Interviewer: What is the target?

Designer: It is methylated-DNA--[protein]-cysteine S-methyltransferase, a DNA repair protein, from a Candidatus Acetothermia bacterium. The site combines helical surfaces with two loops. All structures and changes in binding here are computed predictions, not measurements.

Interviewer: The target sequence is: MPTEGAPILEILRRELNEYFLGQRADFTVPLSLSGPPFFLRVWEELRRIPYGERITYGELASSMGRPGAARAVGQALARNPLPILIPCHRVVGKHGLGGFGPGLHWKKRLLELEQTYREKFSPR

The starting binder, a nanobody numbered sequentially along its chain, is: DVQLVESGGGLVQPGGSLRLSCAASESISDIYVLAWYRQGPGEQRELVAVILGDDVAAYADSVKGRFTISRDNAKNMVYLLMSNLRPEDTAVYYCNRGDKSPWGQGTQVTVSS

Predicted starting complex, target first:
């Protein structure tokens, strides 16, 4: 679910602008998520994928203990209430980008941005 | 620099509706965060609505359920549909990225009983 309230919206707006400038990899804006339990698990797992990293839908399903559930994972990603903060763009298909709710042009740009700044935010 | 020009304000009675428009001088397809702000008399400018990507919106509590932000990338437009307007919605409304972009002149909305 999107965050609400003017002070929280200002934090969200500011952190996203910083993210697009390559100045932020992690978000501090508070999130209150609701949804089916399986979707909540998927969204929680998405937040563990590091900046600049990519995994496949099948790999995400396997990491959740649900090998073979790649299609169900894909449906949870399509329902992501707050792309970027819940980094579904870091999940790709075996043979292409896969889907992205805000639009594939944004997915390409997010992946390129994160690749450009990956070393800035990598652990030593 | 993207220039954003607001229009569509006016005088409206309480309970009325109004659609604000924001015309961009360049393509907004590459701008992820776009927002509407307002500034009432003697008040600081406050964010009232934000659109993220093409269709993810969030609102300040004071306008939630009454205002709708949208964008049309093909026309380089951002919109704010305001319904069930109240006297406290009286303000100059601004469209901006909320970063270093210049602020426009805004568009005045006056809700008068």
């Amino acid at each position: 679910m999107p965050t609400e309230g003017a002070p929280i919206l200002e934090i969200l707006r500011r952190e996203l602008n910083e993210y697009f400038l390559g100045q932020r990899a992690d978000f501090t804006v508070p999130l209150s998520l609701s949804g089916p339990p399986f979707f909540l698990r998927v969204w929680e797992e998405l937040r563990r994928i590091p900046y600049g990293e990519r995994i496949t839908y099948g790999e995400l399903a396997s990491s959740m203990g649900r090998p073979g559930a790649a299609r169900a994972v894909g449906q949870a990603l399509a329902r992501n209430p707050l792309p970027i903060l819940i980094p579904c763009h870091r999940v790709v298909g075996k043979h292409g980008l896969g889907g992205f709710g805000p639009g594939l042009h944004w997915k390409k740009r997010l992946l390129e941005l994160e690749q450009t700044y990956r070393e800035k935010f990598s652990p030593r | 620099d993207v220039q954003l020009v607001e229009s569509g304000g006016g005088l409206v009675q309480p309970g009325g509706s109004l659609r604000l428009s924001c015309a961009a001088s360049e393509s907004i397809s590459d701008i992820y965060v776009l927002a509407w702000y307002r500034q009432g008399p003697g008040e600081q400018r406050e964010l009232v609505a934000v659109i993220l990507g093409d269709d993810v919106a969030a609102y300040a509590d004071s306008v939630k359920g009454r205002f709708t932000i949208s964008r049309d990338n093909a026309k380089n437009m951002v919109y704010l549909l305001m319904s069930n307007l109240r006297p406290e919605d009286t303000a100059v409304y601004y469209c901006n990225r909320g970063d270093k972009s210049p602020w426009g002149q805004g568009t005045q909305v006056t809700v008068s009983s």

How do they meet?

Designer: The target's helices present L9, R13, L16, F20, W106 and R109, beside loops at P81 to I84 and F100 to P102. All three binder CDRs take part, as do framework residues Y37 and L47. Each trial is compared with the current lead, initially this starting design.

Interviewer: The first trial is G53L, in CDR2. What happens?

Designer: It is predicted to improve binding. Glycine only grazes the target's W106, whereas leucine nestles against I84, F100, P102 and W106, probably filling a hydrophobic hollow. Elsewhere, binder V33 and L52 gain contact with target F20, and V50 with L9, while a few contacts go, including binder R97's backbone hydrogen bond to N17. This becomes the current lead.

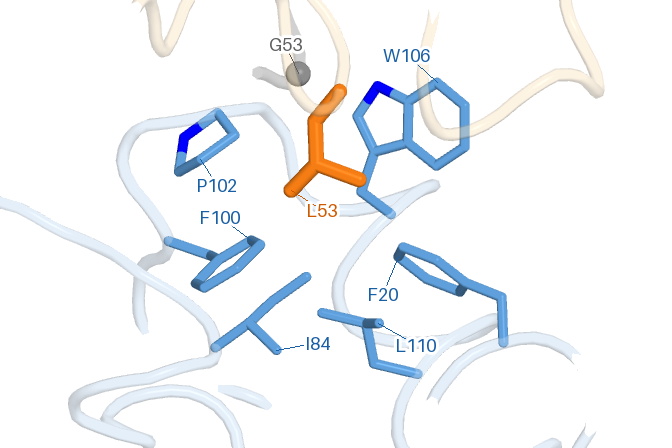
G53L beside target I84, F100, P102 and W106, with the old side chain gray, the new one orange and target residues blue. These views use one predicted model apiece and draw its polar contacts as dashes; the text counts only contacts that most of the models share.

Interviewer: What about V56L+G98W, in CDR2 and CDR3?

Designer: Predicted affinity decreases sharply. In the current lead, V56 rests on target P83 and G98 makes a backbone hydrogen bond to R13. The variant has no reliable placement. Added bulk may crowd the interface, but neither change can be blamed individually.

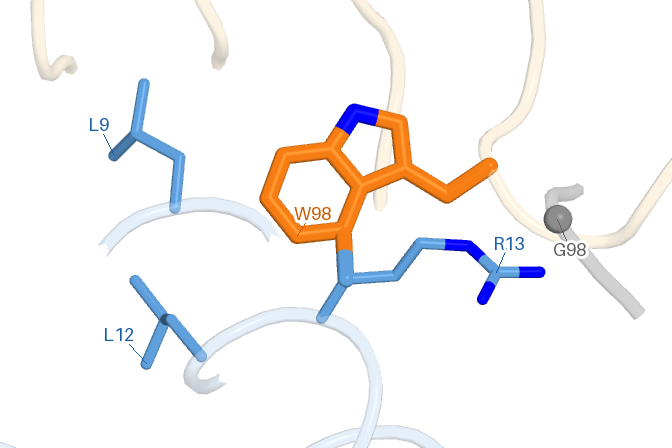
G98W with target L9, L12 and R13.

Interviewer: And A58W, in CDR2?

Designer: That is a much poorer predicted binder. Alanine lightly brushes target L9 and L12. With tryptophan, the nanobody adopts a different pose, and the new ring finds no consistent partner. There may be too little room beside that helix.

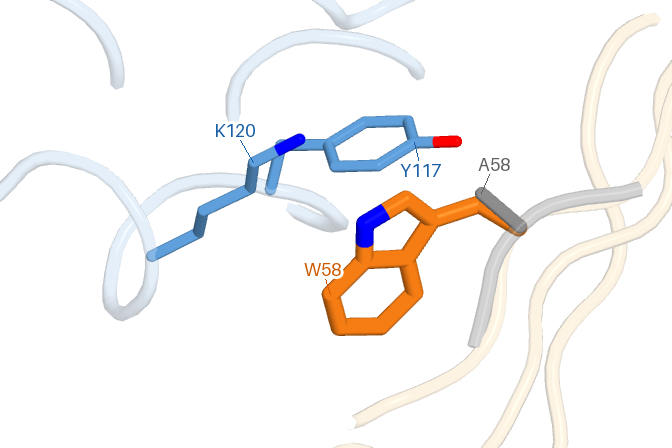
A58W with target Y117 and K120, the old binder laid onto the new pose.

Interviewer: How does D30W+A58K fare, in CDR1 and CDR2?

Designer: The pair is predicted to impair binding severely. D30 had lain against target R109 in a salt bridge, which tryptophan cannot form, and lysine puts a long, charged chain where alanine sat near two target leucines. Either could matter, but the resulting pose is too uncertain to interpret.

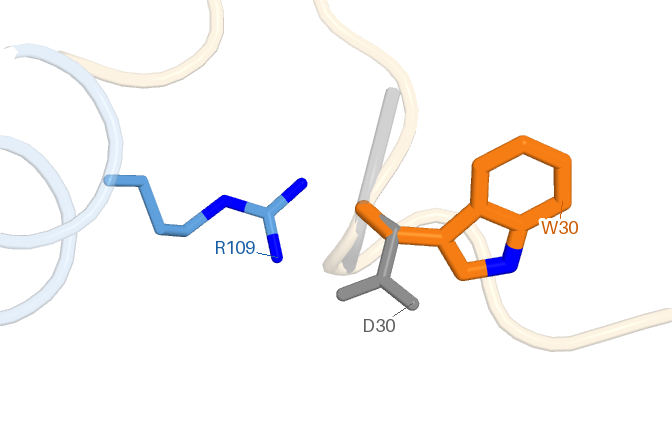
D30W with target R109, the variant laid onto the earlier design's pose.

Interviewer: What does L52I do in CDR2?

Designer: Predicted affinity increases. Leucine touches target L16, F20 and I84, while isoleucine keeps only L16, so the contacts don't explain the gain. Branching nearer the backbone might help hold the local shape. The current lead now carries G53L+L52I.

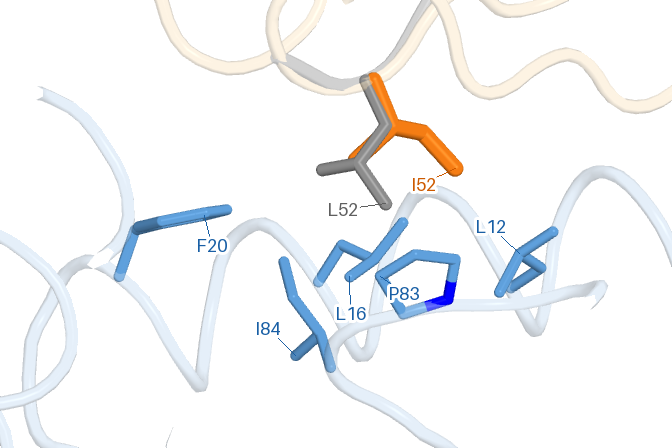
L52I with target L16, F20 and I84.

Interviewer: And Y32F, in CDR1?

Designer: It is predicted to impair binding. Phenylalanine retains tyrosine's contacts with target F20 and W106 and adds R109, so no lost contact accounts for this. The missing hydroxyl may matter in some less direct way. Tyrosine stays.

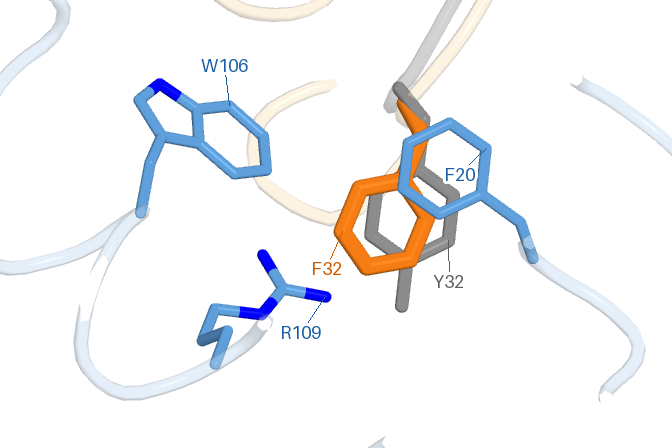
Y32F with target F20, W106 and R109.

Interviewer: What follows from D99G, in CDR3?

Designer: Predicted binding is essentially unchanged. Aspartate only skims target R13 and N17, and glycine still skims R13, while binder V56 picks up P102. The acid seems to contribute little despite the nearby arginine. The current lead stands.

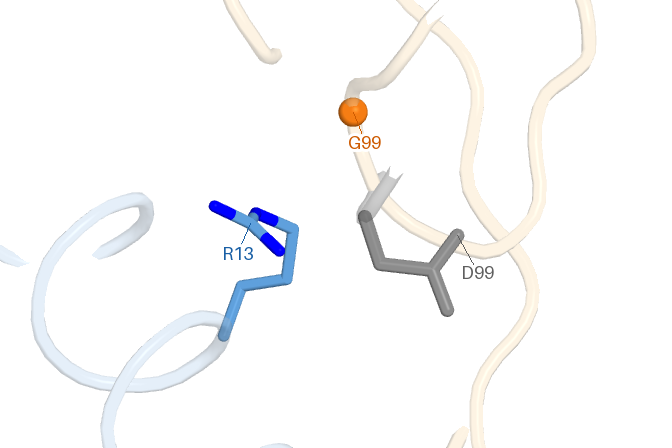
D99G with target R13, the old binder laid onto the new pose.

Interviewer: What about Y32N+L53G?

Designer: This is a far poorer predicted binder. It removes both the ring lying against target F20 and W106 and the leucine among I84, F100, P102 and W106. No dependable pose emerges, plausibly because so much hydrophobic surface is gone, though this trial cannot divide the loss between them.

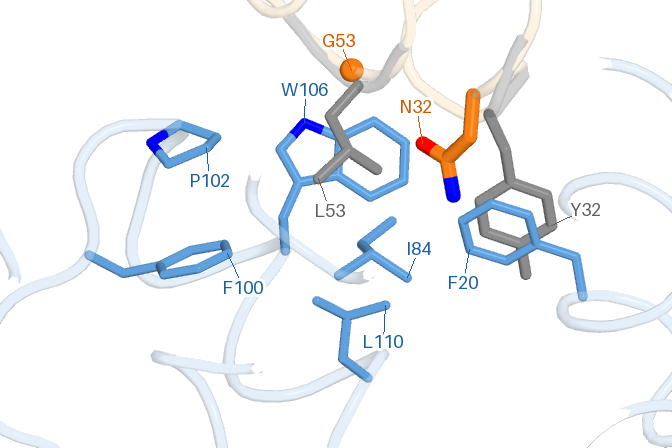
Y32N+L53G with target F20, I84, F100, P102 and W106, the variant laid onto the earlier design's pose.

Interviewer: And S29N, in CDR1?

Designer: Predicted affinity holds about level. Serine has a glancing contact with target W106, asparagine with W106 and R109, and binder V56 gains P102. Exchanging small polar groups at the rim appears to matter little, and serine is kept.

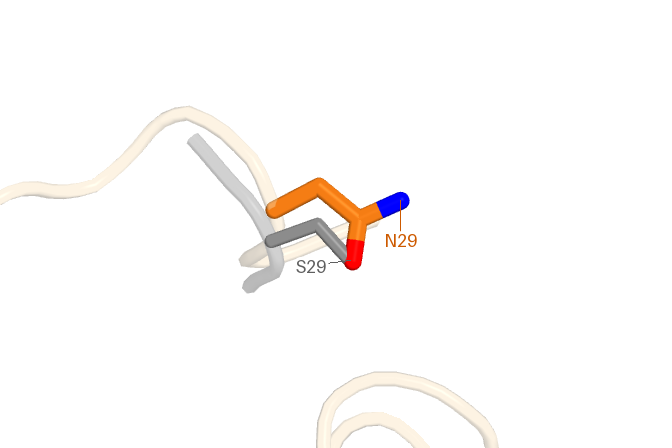
S29N, with no target residue close enough to be drawn.

Interviewer: What does L53G do by itself?

Designer: Predicted affinity decreases steeply. The packing with target I84, F100, P102 and W106 shrinks to a faint touch on W106, and a new contact between binder Y32 and R109 does not compensate. Losing leucine is thus enough for a large predicted drop, which supports its role as an anchor. It stays.

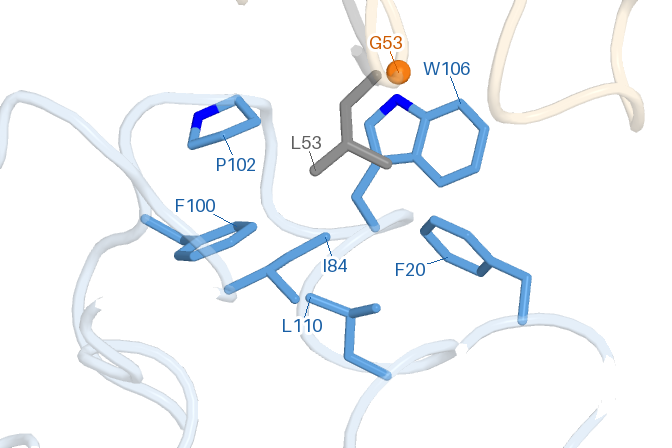
L53G with target I84, F100, P102 and W106.

Interviewer: How about D30N?

Designer: It leaves predicted binding much the same. The salt bridge with target R109 gives way to a hydrogen bond and close packing with that arginine. A neutral polar partner apparently serves about as well, and the current lead keeps aspartate.

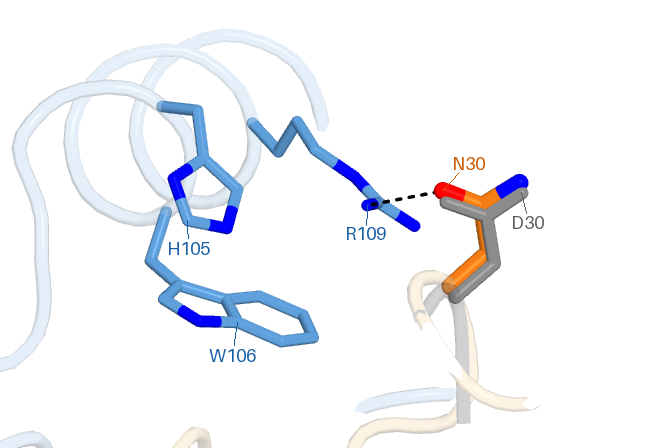
D30N with target H105, W106 and R109.

Interviewer: And D55V, in CDR2?

Designer: The variant is a poorer predicted binder. Aspartate sits at the fringe of target G101 and P102, and valine presses more closely on P102. The contact alone doesn't explain the decline. Aspartate may better suit the binder's turn or its exposure to water, and it is retained.

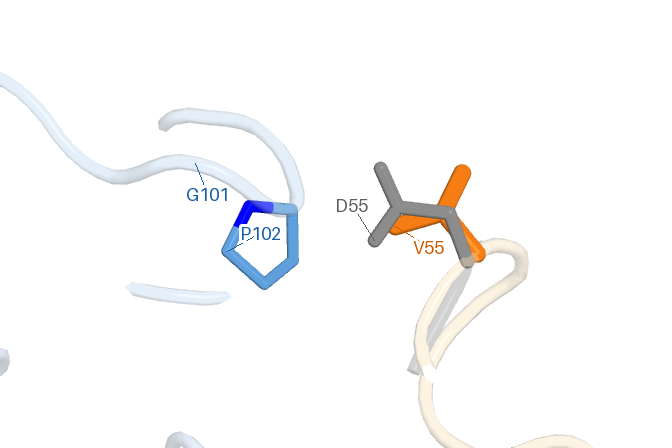
D55V with target G101 and P102.

Interviewer: What comes of Y32W+R97T, in CDR1 and CDR3?

Designer: Together they are predicted to improve binding. Tryptophan keeps target F20 and W106 and extends to R109 and L110. Where arginine hardly met target R13, T97 makes a backbone hydrogen bond to it. Binder V33 also regains R13, while D30 loses its salt bridge. Broader ring packing and less positive charge near R13 could each help, but their shares are unknown. Both join the current lead.

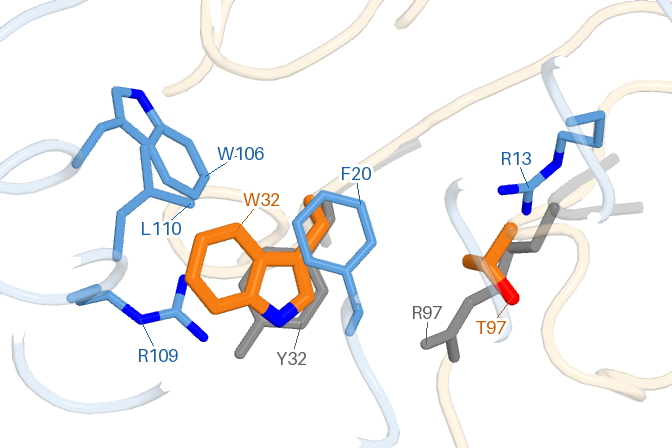
Y32W+R97T with target R13, F20, W106, R109 and L110.

Interviewer: What about D55I?

Designer: It is predicted to impair binding greatly. Isoleucine settles against target P102, where aspartate had little contact, and neighboring binder D54 loses its hydrogen bond to W106. Binder D30 recovers its salt bridge and V50 reaches R13, without offsetting the loss. As with valine, a branched hydrophobic residue may disturb this turn.

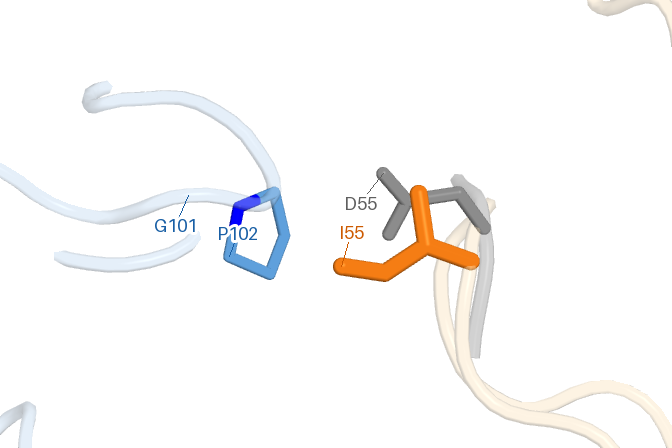
D55I with target G101 and P102.

Interviewer: And V56G?

Designer: Predicted affinity decreases. Valine lies against target P83, whereas glycine merely brushes P81 and P83, although binder D55 gains contact with P102. The likely cost is lost nonpolar packing on the proline ring, perhaps with a looser loop. Valine remains.

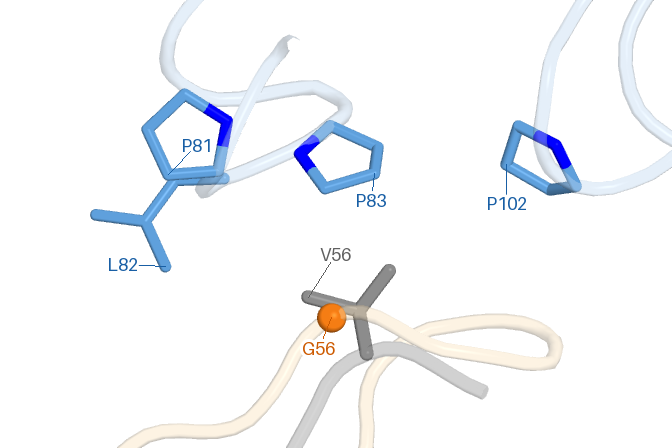
V56G with target P81, P83 and P102.

Interviewer: How does I52L fare?

Designer: It makes a much poorer predicted binder. Isoleucine sits against target L16, but with leucine the complex cannot be placed with confidence. This agrees with the earlier preference for isoleucine. The gap is wider now, possibly because W32 and T97 alter the fit, though the contacts cannot establish that.

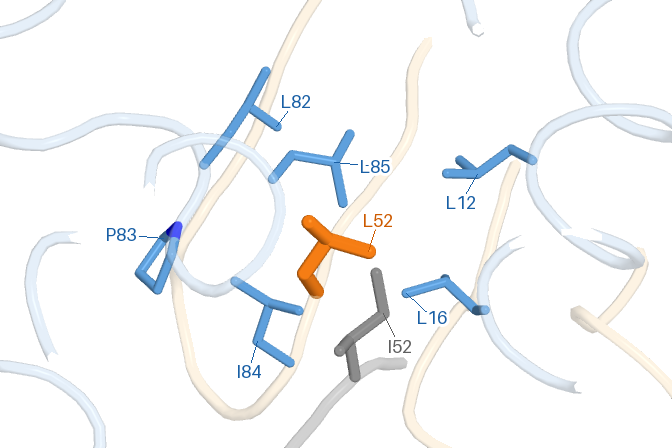
I52L with target L12, L16, P83 and I84.

Interviewer: And S29F?

Designer: Predicted affinity hardly moves. Serine is only marginally in contact with target H105 and W106. Phenylalanine leans on H105, and binder D30 regains its packing and salt bridge with R109. These peripheral contacts seem to add little, so the change is not kept.

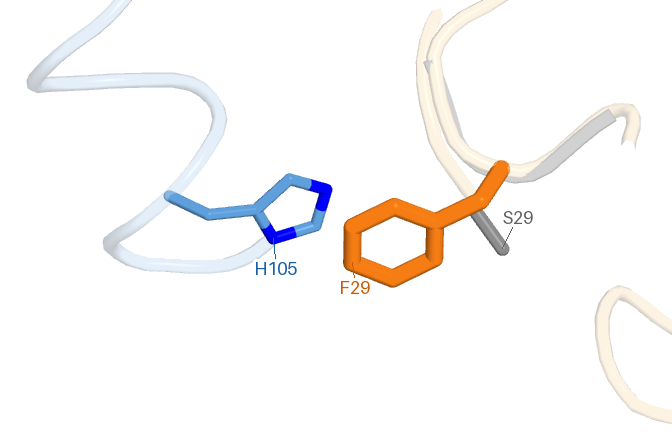
S29F with target H105.

Interviewer: Which design is best overall?

Designer: The one carrying Y32W+L52I+G53L+R97T. It is a far better predicted binder than the start, with a confidently modelled interface. Its sequence is: DVQLVESGGGLVQPGGSLRLSCAASESISDIWVLAWYRQGPGEQRELVAVIILDDVAAYADSVKGRFTISRDNAKNMVYLLMSNLRPEDTAVYYCNTGDKSPWGQGTQVTVSS

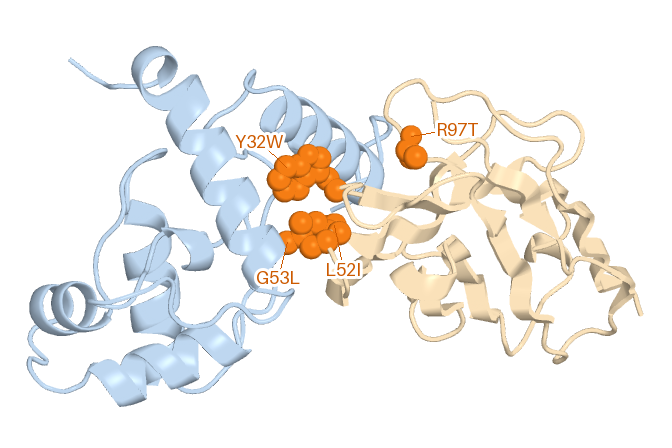
The final complex, target pale blue and binder pale orange, with side chains that differ from the start as orange spheres.

Interviewer: So what does this target want from a binder?

Designer: The predictions favor hydrophobic side chains of the right shape around the target's F20, I84 and W106. Binder L53 has the clearest support, meeting I84, F100, P102 and W106. Beside it, they favor isoleucine over leucine at 52, against L16, and valine over glycine at 56, against P83. Tryptophan at 32 spans F20, W106, R109 and L110, though its predicted benefit is seen only together with T97.

Binder V33, L47 and V50 add nonpolar contacts along the helix bearing L9 and R13. Hydrogen bonds run from D54 to target W106 and, through the backbone, from D30 to R109 and T97 to R13. Of these supporting residues, D30 accepts asparagine, so its charge looks dispensable. Positions 29 and 99 also tolerate the changes tried.

The predictions argue against glycine at 53 or 56, phenylalanine in place of tyrosine at 32, valine or isoleucine at 55, and tryptophan at 58. They favor filling the central hollow while keeping the neighboring turn polar, and extra contacts at the rim bring no reliable predicted gain.